# Redesigning an antibody Fv against a mycobacterial dihydrolipoamide acyltransferase

The target was dihydrolipoamide acyltransferase from an unclassified Mycobacterium, possibly a single domain of it: MPFVYKIKIPKLGMAVEAATLSAWLVEDGQTIAAGEPLYVAATDKVDQEITSPVSGVVKLIGVVEENYPAGTLIAEITAQ

The starting Fv (heavy chain H:, light chain L:, target residues unprefixed, each chain numbered sequentially) was: VH: QVQLQESGPGLVAPSQSLSITCTVSGFSLTKYRVNWVRQPPGKGLEWLGMITIKGKTKYNSALKSRLSISKDNSKSQVFLKMNSLHTDDTARYYCARVKLLSMDYWGQGTTLTVSS VL: DIVLTQSPASLSASVGETVTITCRASGNNRRNLAWYQQKQGKSPQLLVYYASRLADGVPSRFSGSGSGTQYSLKINSLQPDDFGSYYCQHKKFGLWTFGGGTKLEIK

Predicted structure:
């Protein structure tokens, strides 16, 4: 049974409540390994590359260049 | 099958305005961002601006007071407008599809000459 | 804002030689760097993205490398079709920047 891991935009700092999805580093439907770069999240002060926590097939949900509250679902990874 | 094609006026007088249309096929403007890039004769590439999937724009800061980018998703067209042309704006103008952090397909470009 | 400095500005090389072109970023790029080839009279074509990933259809004699502020494009066994200009490119905060270019000429 496949497990679907939910990827949510992170809180980039203690007082920071949102981040821009600055870039995807993989294509929709691509297989990614745990620890590989998945996306870039940014604020006006911070630009952070985020790696995948699991291996699996990526479904991209978040739209690049859009600002999202921390905790917003931006991708799913289907593990096997 | 992915194609981008620029169409513009060719020759324009100084102080007038430029309008260039980028017509795309083989992909949707609801799924890909588009960049505008120009190249003066014998010189390097200069980024002009980007239009995002949701229609937001970002511009080269040196030019942003004169630039306007828009699009029509249903017509598969992206538009570049530049006001107050100078002879220094003479260049080949390209549109290019954004993929990840790069530009994977480029149009052939259209030449703009700004001359009296 | 990140400034990209390419070197050399031009170079001459013979068919069969190996050449290396460099691109230095004014700040940490975290491998957010692409390379483009532009043959005379043609549109740019993507060669490398994310510093070291080859674009589809690009021959394996091209390779990109680097991290942080220093990046290189290496062309092994130069072919006649490789002459032209090469540009590096970065994107940060929705802004795109090209290097000044490197013109590769046949000796």
């Amino acid at each position: 049974m496949p497990f679907v891991y939910k990827i949510k935009i992170p809180k980039l700092g203690m007082a920071v409540e949102a981040a821009t999805l600055s870039a995807w580093l993989v294509e929709d439907g691509q297989t990614i390994a745990a620890g590989e770069p998945l996306y870039v999240a940014a604020t006006d002060k911070v630009d952070q590359e985020i790696t995948s926590p699991v291996s699996g097939v990526v479904k991209l949900i978040g739209v690049v260049e859009e600002n999202y509250p921390a905790g917003t679902l931006i991708a799913e990874i289907t593990a096997q | 099958q992915v194609q981008l094609q620029e169409s513009g006026p060719g020759l324009v007088a100084p102080s007038q305005s430029l309008s260039i249309t980028c017509t795309v096929s083989g992909f949707s403007l609801t799924k890909y961002r588009v960049n505008w890039v120009r190249q003066p004769p014998g010189k390097g590439l200069e980024w002009l601006g980007m239009i995002t999937i949701k229609g937001k724009t970002k511009y080269n800061s040196a030019l942003k007071s004169r630039l306007s980018i828009s699009k029509d998703n249903s017509k598969s067209q992206v538009f570049l407008k530049m006001n107050s042309l100078h002879t220094d704006d003479t260049a080949r103008y390209y549109c290019a599809r954004v993929k990840l952090l790069s530009m994977d397909y480029w149009g052939q470009g259209t030449t703009l000459t700004v001359s009296s | 804002d990140i400034v990209l400095t390419q070197s050399p500005a031009s170079l001459s090389a013979s068919v069969g030689e190996t050449v290396t072109i460099t691109c230095r970023a004014s700040g940490n790029n975290r491998r957010n760097l692409a390379w483009y080839q532009q043959k005379q009279g043609k549109s740019p074509q993507l060669l490398v993205y994310y510093a070291s990933r080859l674009a589809d259809g690009v021959p394996s004699r091209f390779s990109g490398s680097g991290s942080g502020t220093q990046y290189s494009l290496k062309i092994n066994s130069l072919q006649p079709d490789d002459f032209g200009s090469y540009y590096c490119q970065h994107k940060k905060f929705g802004l795109w920047t090209f290097g000044g270019g490197t013109k590769l000429e046949i000796k």

All structures and outcomes here were computed rather than measured, and real binding may differ.

## Trial 1: H:R33W + L:F93M

With H:R33W + L:F93M, predicted affinity fell sharply, and the starting design remained the current lead. H:R33 in CDR-H1 had rested against V64 and formed a salt bridge with E65, while L:F93 in CDR-L3 had lain against A42 and D47. The variant could not be placed reliably on the target, so its contacts were unknown. The bulky tryptophan, the missing phenyl ring or both could have been responsible.

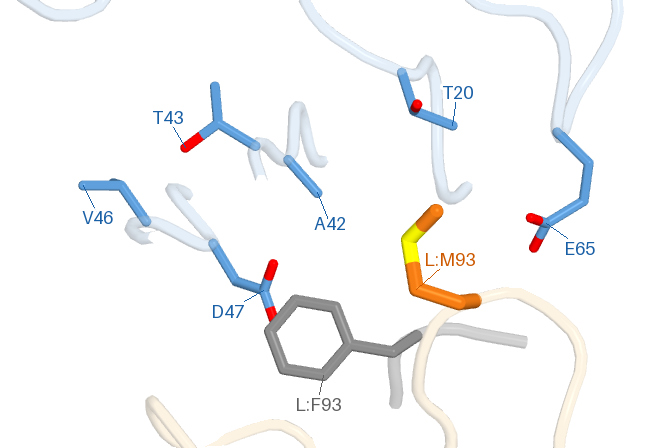
L:F93M near A42, D47 and E65, with the old side chain in gray, the new one in orange and target residues in blue. In every panel, a dashed line is a polar contact in that particular model; only those that persist from model to model count as bonds in the text.

## Trial 2: L:F93Y

L:F93Y alone was computed to be strongly unfavorable and was dropped. Again, no trustworthy binding geometry emerged. Tyrosine adds only a hydroxyl to the ring, which suggested that the site by A42 and D47 had little tolerance for extra length or polarity.

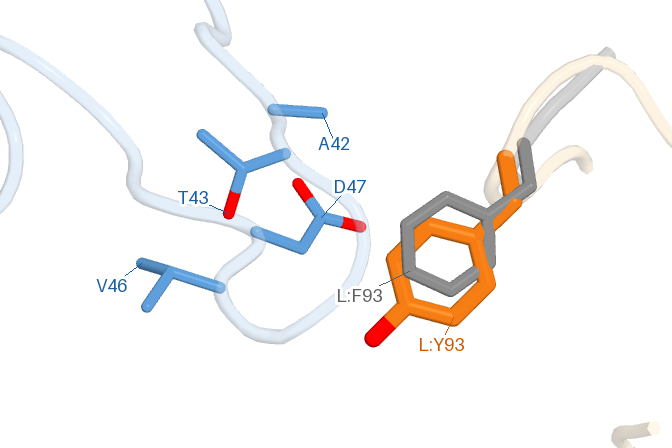
L:F93Y beside A42, T43, V46 and D47.

## Trial 3: H:L100M

Predicted affinity rose with H:L100M in CDR-H3, and this design became the current lead. Leucine had touched W24 and V26, whereas methionine lay against L25 and V26. Its longer, unbranched side chain may have followed this target loop more comfortably. Elsewhere, L:K91 gained a hydrogen bond to S22, L:R30 lost its salt bridge with D47, and H:K99 stopped packing against E27 while keeping their salt bridge.

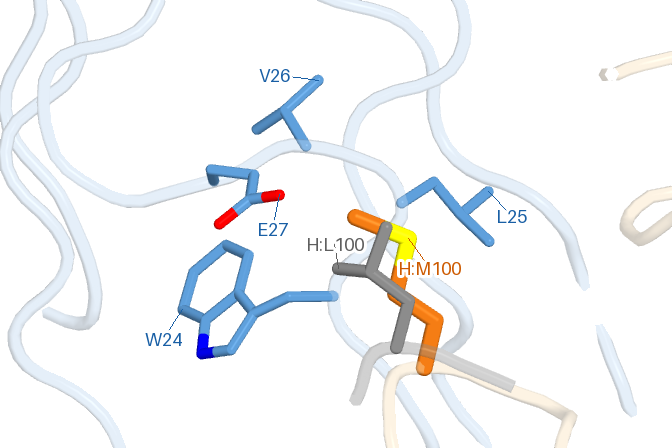
H:L100M with the target stretch from W24 to E27.

## Trial 4: L:K92G

The CDR-L3 change L:K92G decreased predicted affinity and was not kept. Lysine had leaned on D47, but glycine only grazed S22, and neighboring L:K91 lost its hydrogen bond to the S22 backbone. Glycine both removes a side chain and frees the main chain, so lost packing and a looser loop were each plausible causes.

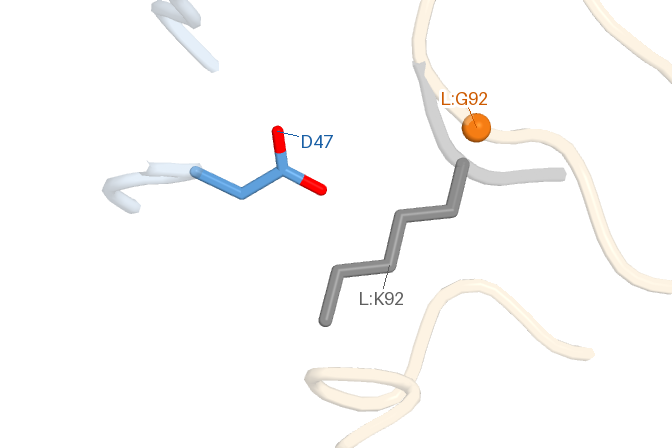
L:K92G next to D47.

## Trial 5: L:G94F

L:G94F increased predicted affinity and joined H:L100M in the current lead. Direct contact did not explain the gain, since glycine and phenylalanine alike only brushed E65. The differences lay nearby in CDR-L3. L:F93 gained packing against T20 and a hydrogen bond from its backbone to D47, while giving up V46. L:K92 no longer rested on D47, and L:K91 lost its bond to the S22 backbone. The new residue may have helped by changing how the loop presented L:F93.

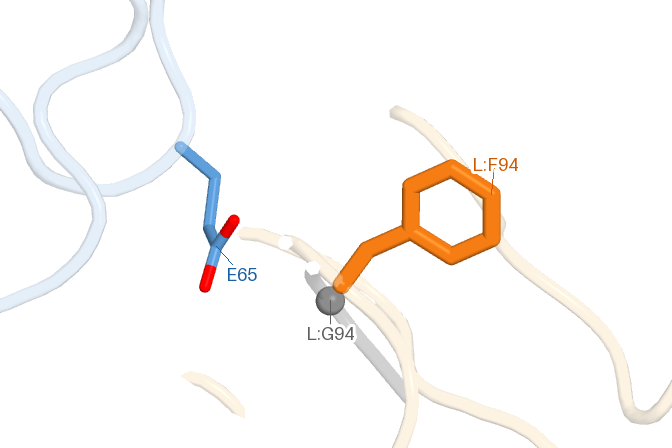
L:G94F and the target's E65.

## Trial 6: H:K99N

A large fall in predicted affinity followed H:K99N, so lysine stayed. At this CDR-H3 position, a salt bridge with E27 became a hydrogen bond from a shorter, neutral side chain. Other heavy-chain contacts moved too: H:I53 left V63 for V64 and E65, H:R33 came away from V64, and H:M50 from E65. The charge pair with E27 probably helped hold the heavy chain in register.

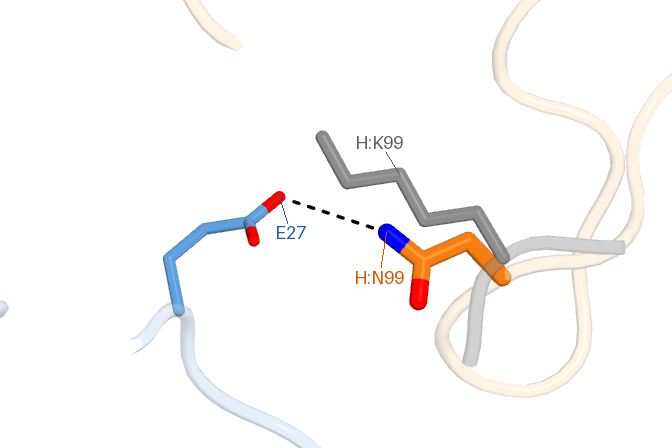
H:K99N opposite E27.

## Trial 7: H:M100I

H:M100I was computed to be unfavorable, and methionine was retained. Isoleucine still met L25 and V26, but the hydrogen bonds from H:R33 and L:K91 to S22 disappeared, as did the packing of L:F93 against D44. L:R30 gained a hydrogen bond to the D47 backbone. Isoleucine branches close to the main chain and may have reached the same partners only by disturbing the fit elsewhere.

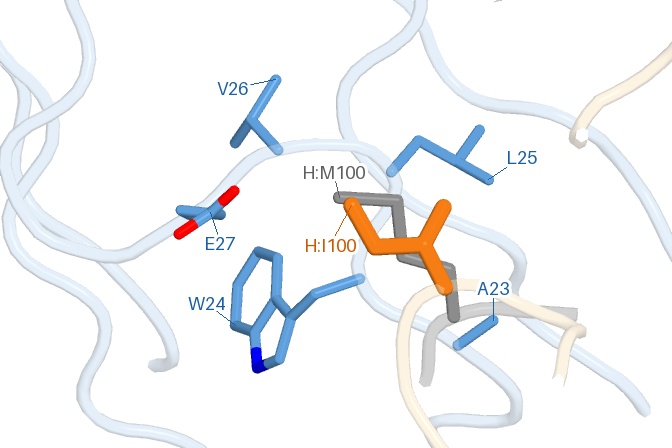
H:M100I alongside target residues A23 to E27.

## Trial 8: H:R33V + L:R30S

Together, H:R33V + L:R30S raised predicted affinity, and both entered the current lead. H:R33 had hydrogen-bonded to the S22 backbone, lain against V64 and E65, and formed a salt bridge with E65. Valine scarcely reached V64 or E65. In CDR-L1, L:R30 had only skimmed D47 and E49, and serine made similarly faint contact with D47.

Around them, L:N32 gained a hydrogen bond to D47, H:L101 exchanged L25 for S22, L:Y50 exchanged packing against P37 for E49, and L:F93 lost T20. Removing long, charged side chains may have let the surfaces settle together better, although neither change could be credited alone. The H:R33 salt bridge was evidently dispensable in this combination.

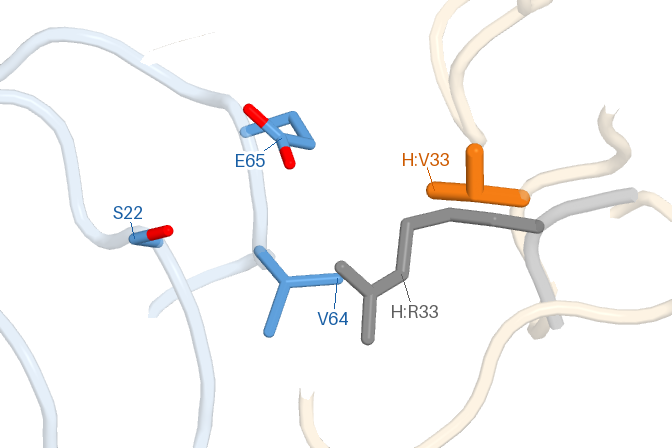
H:R33V with S22, V64 and E65.

## Trial 9: L:Y50F

Predicted affinity was essentially unchanged by L:Y50F in CDR-L2, and the current lead kept tyrosine. That residue had covered L25, V40 and E49 and hydrogen-bonded to E49. Phenylalanine covered L25, P37 and E49 without the bond, and H:L101 lost its contact with S22. The ring therefore seemed to matter more than the hydroxyl.

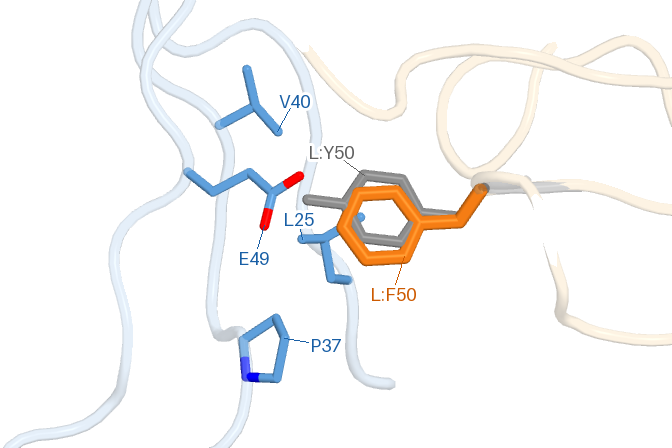
L:Y50F among L25, P37, V40 and E49.

## Trial 10: H:K56R

H:K56R in CDR-H2 was computed to be about neutral and was not adopted. Lysine had donated a hydrogen bond to the E65 backbone, while arginine lay against E66 and formed a salt bridge with it. One polar interaction appeared to have replaced another of similar worth.

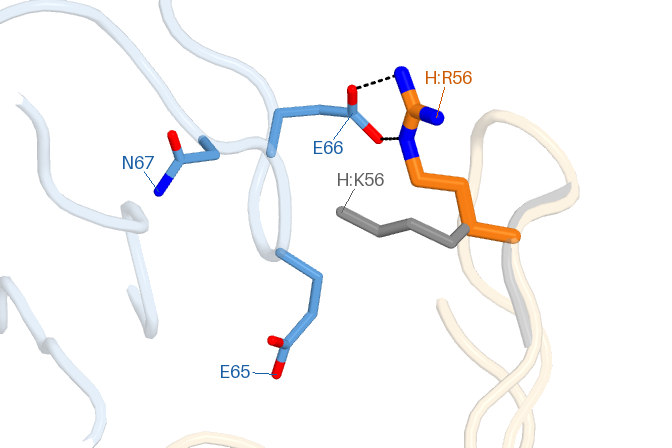
H:K56R near E65, E66 and N67.

## Trial 11: L:K91T

L:K91T lowered predicted affinity steeply and was rejected. From CDR-L3, lysine had linked separate stretches of the target through a hydrogen bond to S22 and a salt bridge with E65. Threonine held no stable contact, and the Fv shifted on the target. H:T52 and the H:K54 backbone gained hydrogen bonds to E65, but H:M50 left E65, H:K54 left V63, and H:I53 moved from V63 to V64. Lysine's reach and charge had probably anchored the earlier arrangement.

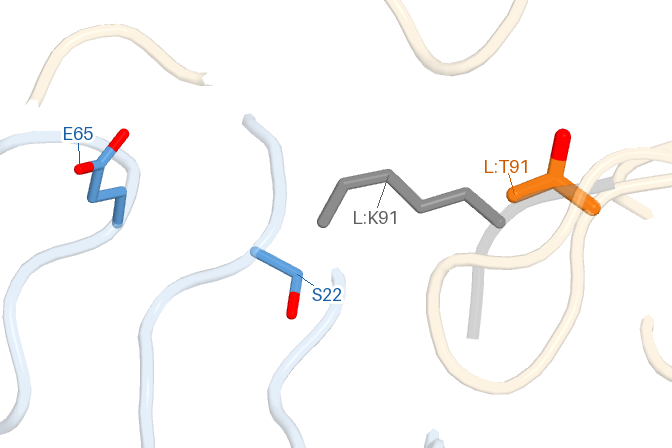
L:K91T with S22 and E65.

## Trial 12: L:R53K

With L:R53K, predicted affinity stayed about level, and the current lead stood. The CDR-L2 arginine had hydrogen-bonded to the L25 backbone, whereas lysine found no lasting partner. That bond seemed to contribute little, at least while the position remained positively charged.

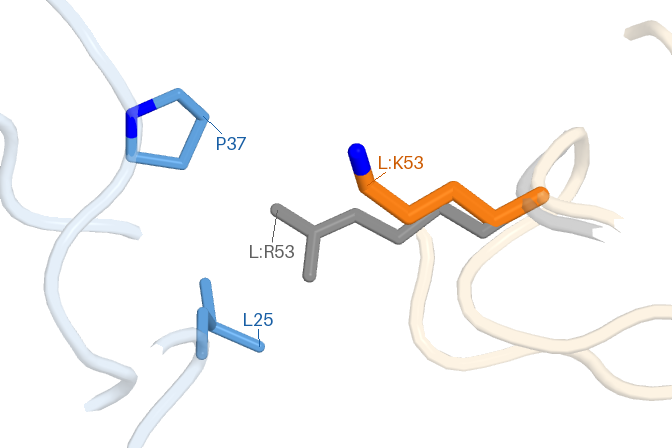
L:R53K by L25 and P37.

## Trial 13: H:T52Y

The CDR-H2 change H:T52Y was computed to be highly unfavorable and was discarded. Tyrosine sat against E65 as threonine had, and H:V33 now did so too. However, H:M50 lost E65, H:K54 lost V63, and the hydrogen bond from L:K91 to S22 broke. The large ring likely crowded the residues gathered around E65.

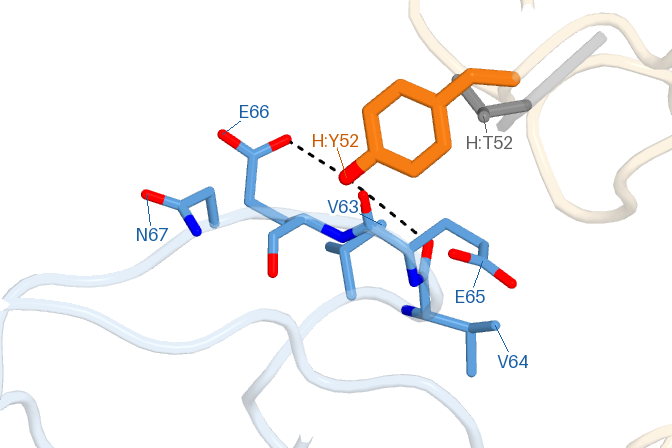
H:T52Y beside the target segment from V63 to N67.

## Trial 14: H:M100L

Predicted affinity decreased greatly with the reversion H:M100L, so methionine remained. Leucine kept contact with L25 but not V26. This agreed with trial 3 in direction, and the larger effect may have reflected the changes adopted since. Contact with V26 could not be the whole explanation, because the original leucine and the isoleucine variant had both made it. A preference for a flexible, unbranched side chain fitted all these results.

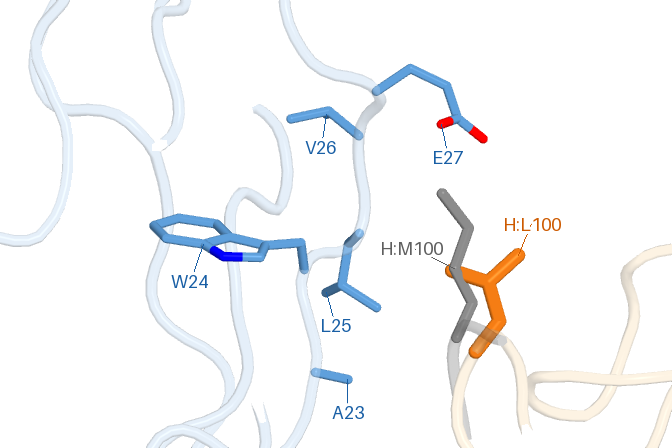
H:M100L with target residues A23 to E27.

## Trial 15: H:M50S + L:R53D

Under H:M50S + L:R53D, predicted affinity fell, and neither change was kept. H:M50 in CDR-H2 had rested against E65 and L:R53 had bonded to the L25 backbone, but neither replacement engaged the target consistently. Since L:R53K had lost the same bond at no clear cost, the likelier causes were the missing methionine packing or a new negative charge facing an acidic target. The trial could not separate them.

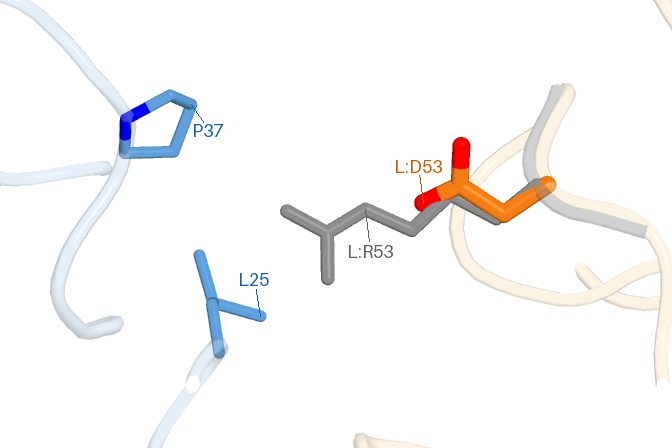
L:R53D near L25 and P37.

## The final design: H:R33V + H:L100M + L:R30S + L:G94F

The best design overall came from trial 8, with a confidently modelled interface and predicted affinity far above that of the start.

Its sequence was: VH: QVQLQESGPGLVAPSQSLSITCTVSGFSLTKYVVNWVRQPPGKGLEWLGMITIKGKTKYNSALKSRLSISKDNSKSQVFLKMNSLHTDDTARYYCARVKMLSMDYWGQGTTLTVSS VL: DIVLTQSPASLSASVGETVTITCRASGNNSRNLAWYQQKQGKSPQLLVYYASRLADGVPSRFSGSGSGTQYSLKINSLQPDDFGSYYCQHKKFFLWTFGGGTKLEIK

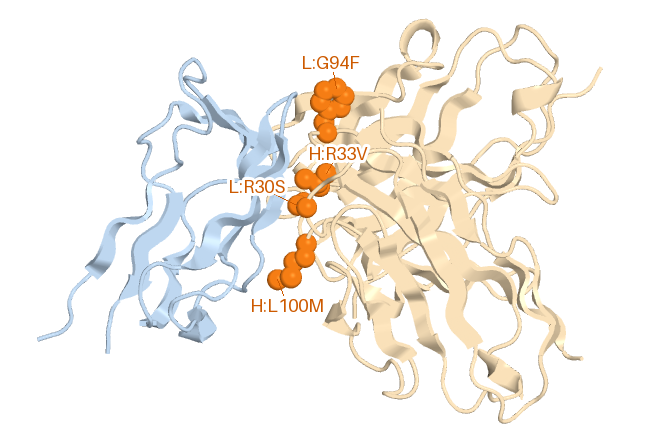
The whole final complex, with the target in pale blue, the binder in pale orange and side chains that differ from the start as orange spheres.

## What this target wants from a binder

The predictions favored well-placed positive charges, namely lysine at L:91 reaching S22 and E65, and lysine at H:99 pairing with E27. For packing, they favored methionine at H:100 against L25 and V26, and phenylalanine at L:93 against A42, T43 and D44. Phenylalanine also outperformed glycine at L:94, apparently indirectly. Around E65, the preferred arrangement had compact threonine at H:52 beside H:M50, and the smaller H:V33 and L:S30 were jointly favored over arginines.

There was some latitude, with tyrosine or phenylalanine serving at L:50, and lysine or arginine at H:56 and L:53. The predictions argued against short, neutral replacements for L:K91 or H:K99, tyrosine at H:52 or L:93, branched side chains at H:100 and glycine at L:92. They also disfavored the combinations H:R33W + L:F93M and H:M50S + L:R53D.